The target was a bacterial DUF2284 domain-containing protein.

Target sequence: MIDRERLEKLFHEHGDLNYKWINPEDVVVSQWVRFKCMFGCEVYGTKGSCPPNVPSITECREFFKEYEHAVVFHFQQQFDNPDERHNWSKKLNLKLIDVEREVFLAGYQKAFLLFMDECAICQECTAVREECEHKKLSRPCPESLGVDVFTTVRKLGLPIEVLTEKTQVMNRYSFLLIE

Starting binder sequence: QTLEEFLEDRRGFRRVLRVLRRQGMEAAYYEMQAILAQYPSPRQHRRIYKSFHRFLREQLGERWFWHFQ

Folding the sequences together gives this model.
């Protein structure tokens, strides 16, 4: 039995994270996300934690089935400058890894974080997962595992919109698979 | 064809973009896979993807990725 009260206290202590408990069955995984990554994301093929260097969509679906409890973290922010977003997102992902570690130490040995954005720990990634020197910190983003974030969070009643301007208020999401 | 020659002449990338425009993302995805099969290493693939994204930026503009939303 998962101790939600203990975990919620932990989320509060790490900066009053805005979270929602979700059933991993509600996470939408789709091959279409993989097509969109190839053509719509400039980091495709350049990171060990991004396609095609990640498991197949079928393998990703089986991975999510191993969990019954997860949270989605919601971040809302506005930036005048894309560099500010990149730096903010990188710092936040590292803090979320600390949360993952504390959830692991609380007895949830399968705890697994999905980053808000692609891994940005290194200036230039080897794009070979086996050569990654930061395996303990590096995590895939949800889209890397085929998660249709837009459809998933809308299904959960959470805000998300297509960005038409770089300075628009954005809704960003990270997932923590717990048990 | 060597990887350097492939990246320089860009004929393969033009073919992928033509397939994308005429047949859609799924067909273009598999056209790209056929190219990648000729260059087996992950590091070669990284170079191909970086060059392809540069090519798309040149053809479609700085916001090229919005064309695939």
């Amino acid at each position: 039995m998962i101790d939600r009260e203990r975990l919620e206290k932990l989320f509060h202590e790490h900066g009053d994270l805005n979270y929602k408990w979700i059933n991993p069955e509600d996470v939408v995984v789709s091959q279409w996300v993989r097509f969109k990554c190839m053509f719509g994301c400039e980091v495709y093929g350049t990171k060990g934690s991004c396609p095609p260097n990640v498991p197949s969509i079928t393998e990703c679906r089986e991975f999510f089935k191993e969990y019954e409890h997860a949270v989605v973290f919601h971040f809302q922010q506005q930036f005048d400058n894309p560099d500010e977003r990149h730096n903010w997102s990188k710092k936040l992902n590292l803090k979320l890894i600390d949360v993952e570690r504390e959830v692991f130490l609380a007895g949830y040995q399968k705890a697994f974080l999905l980053f808000m954005d692609e891994c940005a720990i290194c200036q230039e990634c080897t794009a070979v997962r086996e050569e990654c020197e930061h395996k303990k910190l590096s995590r895939p983003c949800p889209e890397s595992l085929g998660v249709d974030v837009f459809t998933t969070v809308r299904k959960l009643g959470l805000p998300i919109e297509v960005l038409t301007e770089k300075t628009q208020v954005m809704n960003r999401y990270s997932f923590l698979l717990i048990e | 064809q060597t990887l350097e020659e492939f990246l320089e002449d860009r004929r393969g990338f033009r073919r992928v973009l033509r397939v994308l425009r005429r047949q859609g993302m799924e067909a273009a995805y598999y056209e790209m896979q056929a190219i990648l099969a000729q260059y087996p290493s992950p590091r070669q693939h990284r170079r191909i993807y970086k060059s392809f994204h540069r090519f798309l930026r040149e053809q479609l503009g700085e916001r090229w990725f919005w064309h695939f939303q």

Every structure and outcome here came from computational prediction, not from a lab measurement.

In the V16->W variant, predicted binding was weaker than in the template, the starting binder. V16, in binder helix 2, had only grazed target F39. Tryptophan may have been too bulky there, but the variant had no reliable pose to confirm this.

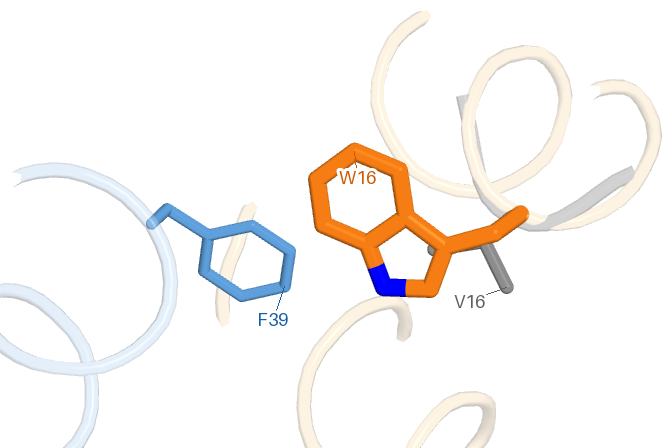
V16->W near target F39, overlaid on the template's pose, with the old side chain gray, the new one orange and target residues blue. These views use one predicted model apiece and draw its polar contacts as dashes; the text follows the consensus of the predictions, so the two can differ.

The predicted binding verdict on W64->R was steady. W64, in binder helix 5, had packed against target F39, G40 and E42. The arginine variant could not be placed with confidence, so the tie was weak evidence that a charge could replace the ring. W64 stayed.

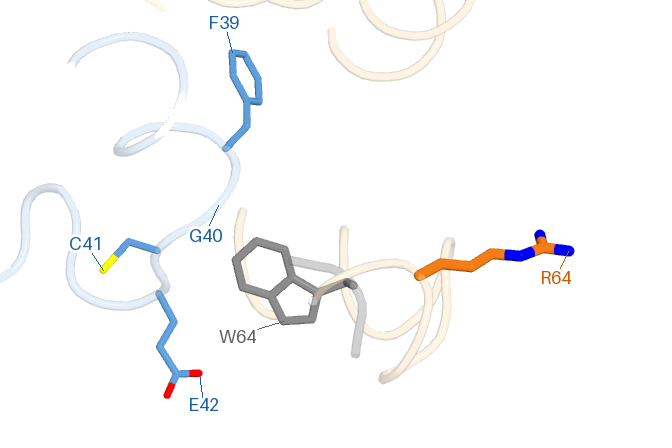
W64->R overlaid on the template's pose, with target F39, G40, C41 and E42.

The Y30->F variant looked like a wash in the prediction. Both rings, in binder helix 3, merely brushed target F35, suggesting that the hydroxyl mattered little. The template was unchanged.

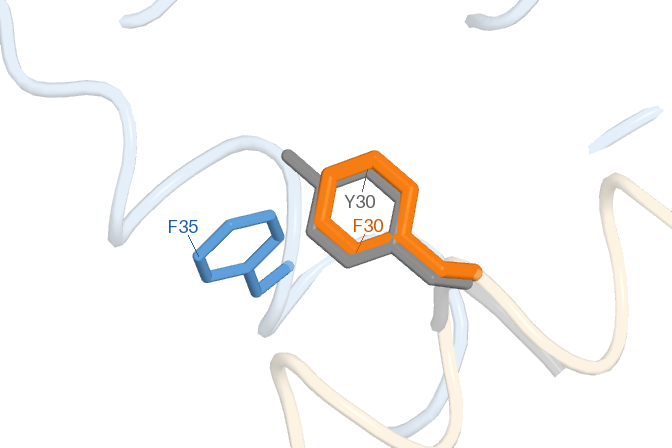
Y30->F beside target F35.

For predicted binding, Y29->E was neither a gain nor a loss. Y29, in binder helix 3, had rested on target F35 and M38. Glutamate kept both and reached F39, perhaps using its hydrocarbon stem in place of the ring. The change was not adopted.

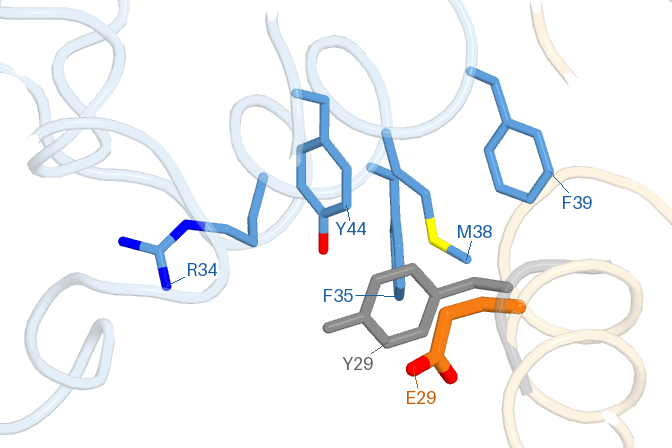
Y29->E with target R34, F35, M38, F39 and Y44.

The F52->L variant was expected to bind less tightly than the template. F52, in binder helix 4, had packed against target F39. No dependable pose emerged with leucine, leaving the loss unexplained, and the change was set aside.

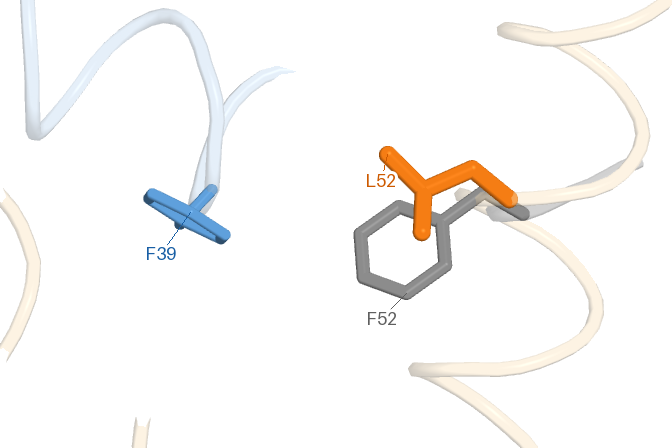
F52->L beside target F39.

Computed binding of the H67->T variant was far stronger than the template's. H67, in binder helix 5, had made no consistent target contact, and threonine only skimmed target V162. Elsewhere, binder Y29 and L56 gained packing on target F39, and binder M25 on K36, while binder W64 lost E42 and F68 lost F39. The smaller residue may have let the helices settle differently, since its own contact hardly explained the gain. This variant became the template.

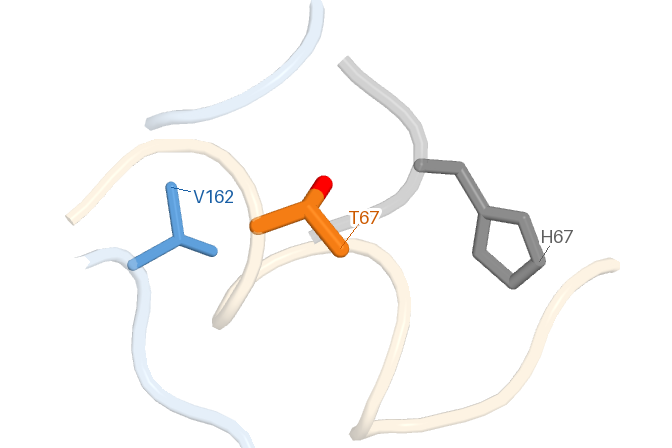
H67->T near target V162, with the old binder overlaid on the new pose.

With P42->V, predicted binding was about as strong as in the template. The proline, in binder helix 4, had lacked a stable contact. Valine packed on target A127 and V128, and binder R43 also reached V128. This added surface brought no evident benefit, so P42 stayed.

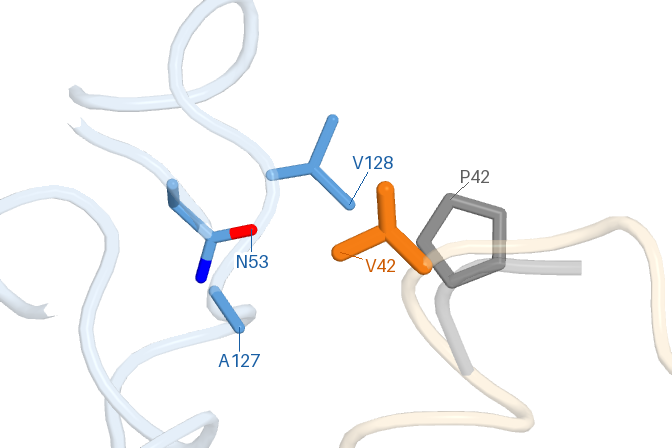
P42->V with target N53, A127 and V128.

Under F52->V, predicted binding worsened sharply. Valine lost the contact that binder F52 had made with target F39. Binder L56 also left F39, though M32 gained it, and binder H53 lost a hydrogen bond to the backbone of target C41. Valine was probably too short, and its branching near the backbone suits helices poorly. It was discarded.

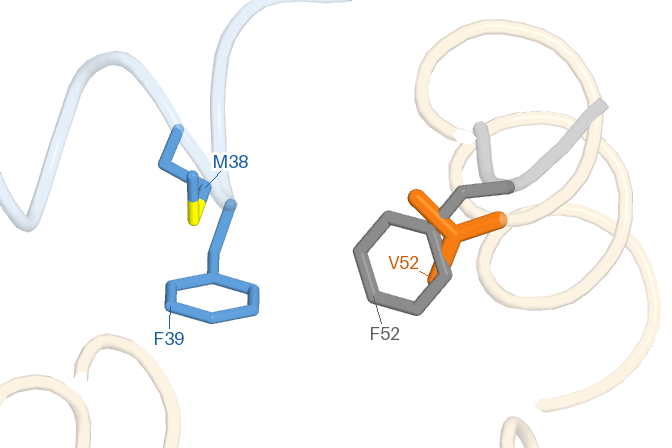
F52->V with target M38 and F39.

The W66->L variant looked like an improvement in the model. In the template, W66 of binder helix 5 had packed only on target K166, whereas leucine lay along L163, T164, E165 and K166. The smaller side chain seemed to fit this loop better, outweighing the loss of hydrogen bonds from binder H53 and R63 to the target backbone. The change joined H67->T in the template.

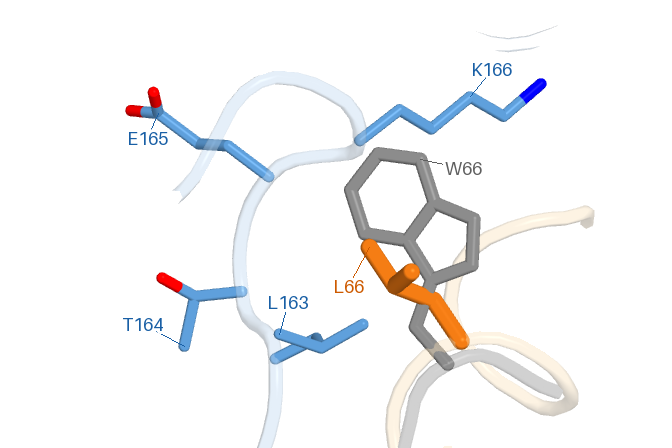
W66->L with target L163, T164, E165 and K166.

In terms of predicted binding, F68->I was a large step backward. F68, in binder helix 5, had covered target K36 and G40. Isoleucine kept G40 but traded K36 for F39, and a new hydrogen bond from the binder Q69 backbone to target K36 did not compensate. The shorter, branched residue probably could not span the original site, so F68 stayed.

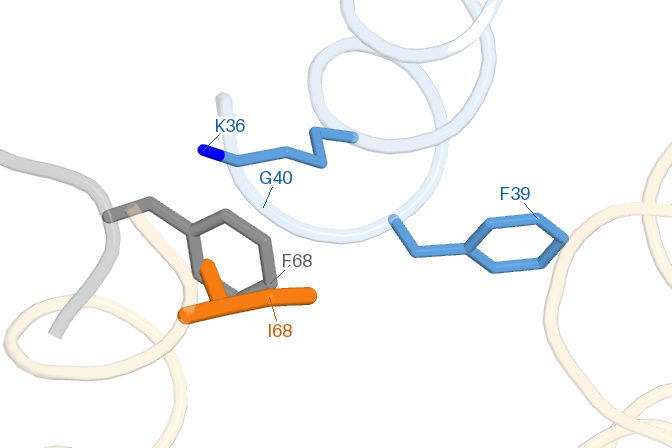
F68->I with target K36, F39 and G40.

F52->L, now made alongside H67->T and W66->L, was expected to bind more tightly than the template. Leucine preserved the packing on target F39, and binder V16 and M32 joined it there. Binder R46 gained target G45 but lost a hydrogen bond to the C125 backbone, and binder K50 left target T46. Leucine may have made room for its neighbors around F39. Since the same change had hurt earlier, its value apparently depended on the altered helix 5. It was carried forward.

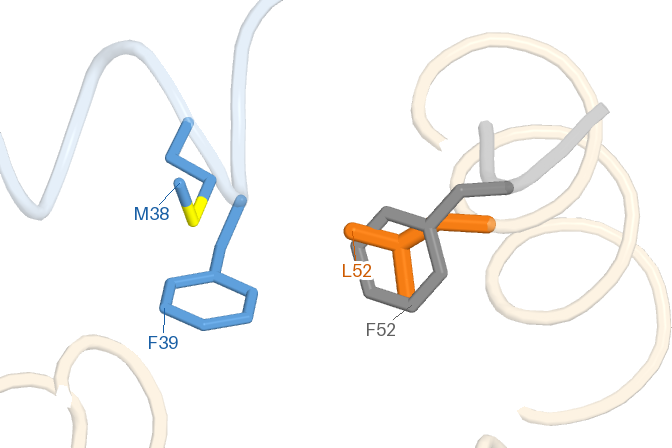
F52->L with target M38 and F39.

Modelled binding of the M25->L variant was far weaker than the template's. In binder helix 3, both side chains touched target W32, F35, K36 and F39, so the local contacts did not explain the drop. Farther away, binder E62 lost its salt bridge to target K166, and binder W64 exchanged a hydrogen bond to the F39 backbone for packing. Flexible, unbranched methionine may have seated the binder better, and it was retained.

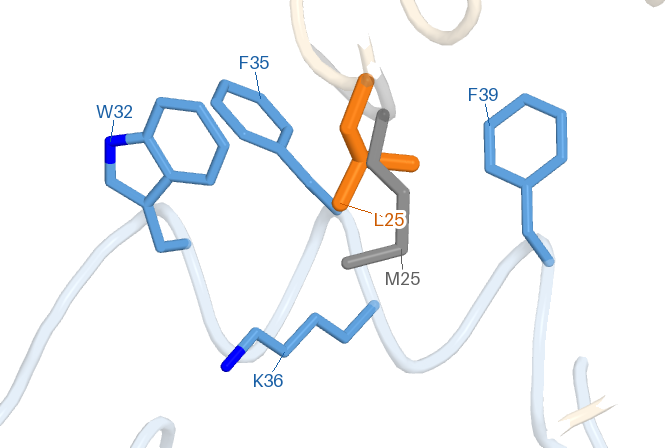
M25->L with target W32, F35, K36 and F39.

In the F65->I variant, computed binding was much weaker than in the template. F65, in binder helix 5, had lain across target G40 and E42, but isoleucine reached only G40. Binder L66 also lost target L163 and T164, and binder E62 lost its packing on K166. The flat ring probably helped position this whole stretch, and the change was dropped.

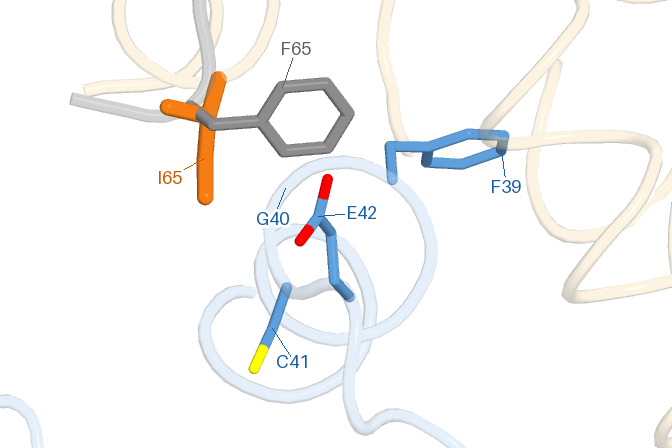
F65->I with target F39, G40, C41 and E42.

For F68->M, the predicted verdict was no change in binding. Methionine kept the packing of binder F68 on target K36 and G40. Set against the isoleucine result, this suggested that reach mattered more than aromaticity. The template kept F68.

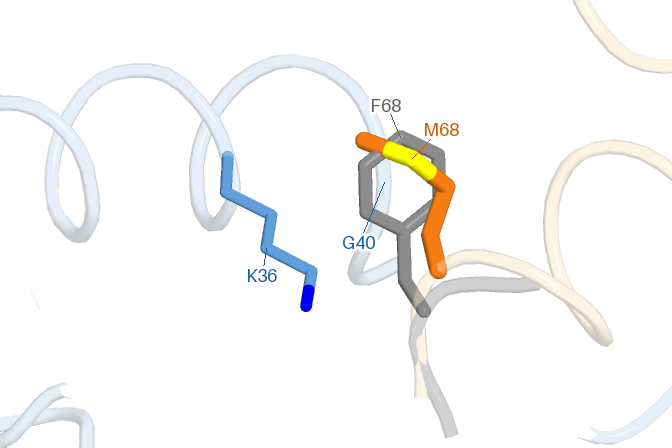
F68->M with target K36 and G40.

The A28->N variant looked like a major setback in the prediction. A28, in binder helix 3, had sat against target F39, and the variant gave no trustworthy pose. A larger, polar amide plausibly fitted badly against that ring, so alanine remained.

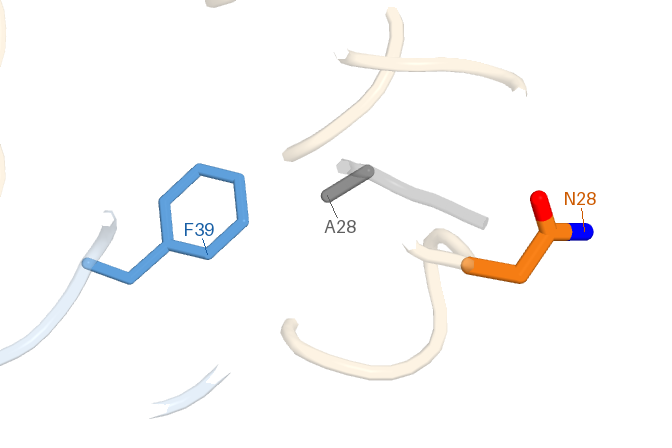
A28->N overlaid on the template's pose, beside target F39.

For predicted binding, Y49->W was a step down from the template. Y49, in binder helix 4, had packed on target Y44, G45 and P52. Tryptophan kept Y44 but swapped the others for M38 and F39, while binder V16 lost F39, M32 lost M38 and R46 lost G45. The larger ring seemed to crowd an already occupied patch, and it was not kept.

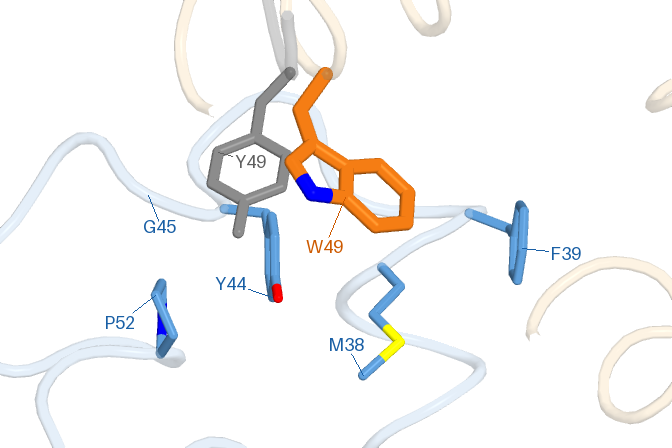
Y49->W with target M38, F39, Y44, G45 and P52.

The best design carried H67->T, W66->L and F52->L. It had a confidently modelled interface and was predicted to bind far better than the starting binder.

Final binder sequence: QTLEEFLEDRRGFRRVLRVLRRQGMEAAYYEMQAILAQYPSPRQHRRIYKSLHRFLREQLGERWFLTFQ

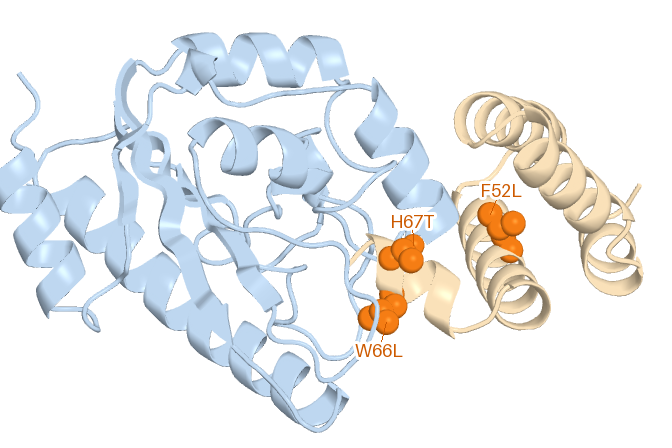
The final complex, with the target pale blue, the binder pale orange and the side chains that differ from the start as orange spheres.

Overall, the predictions favored a close, mostly nonpolar enclosure of target F39, formed by binder V16, M25, A28, Y29, M32, L52 and L56. Within it they preferred small residues at 16 and 28, methionine at 25, and leucine at 52 once helix 5 had changed. Beside it, they favored binder tyrosine 49 on target Y44, G45 and P52, phenylalanine 65 over G40 and E42, and a long hydrophobic residue at 68, phenylalanine or methionine, across K36 and G40. Along the target loop from V162 to K166, compact leucine and threonine at binder 66 and 67 beat the original rings. Salt bridges from binder R57 to target E42 and binder E62 to target K166 accompanied this packing, though neither was tested directly.

The predictions disfavored extra bulk at binder 16 and 49, a polar amide at 28, leucine at 25, and the β-branched residues tried at 52, 65 and 68. They rewarded side chains that fitted without displacing their neighbors more than those that simply touched more of the target.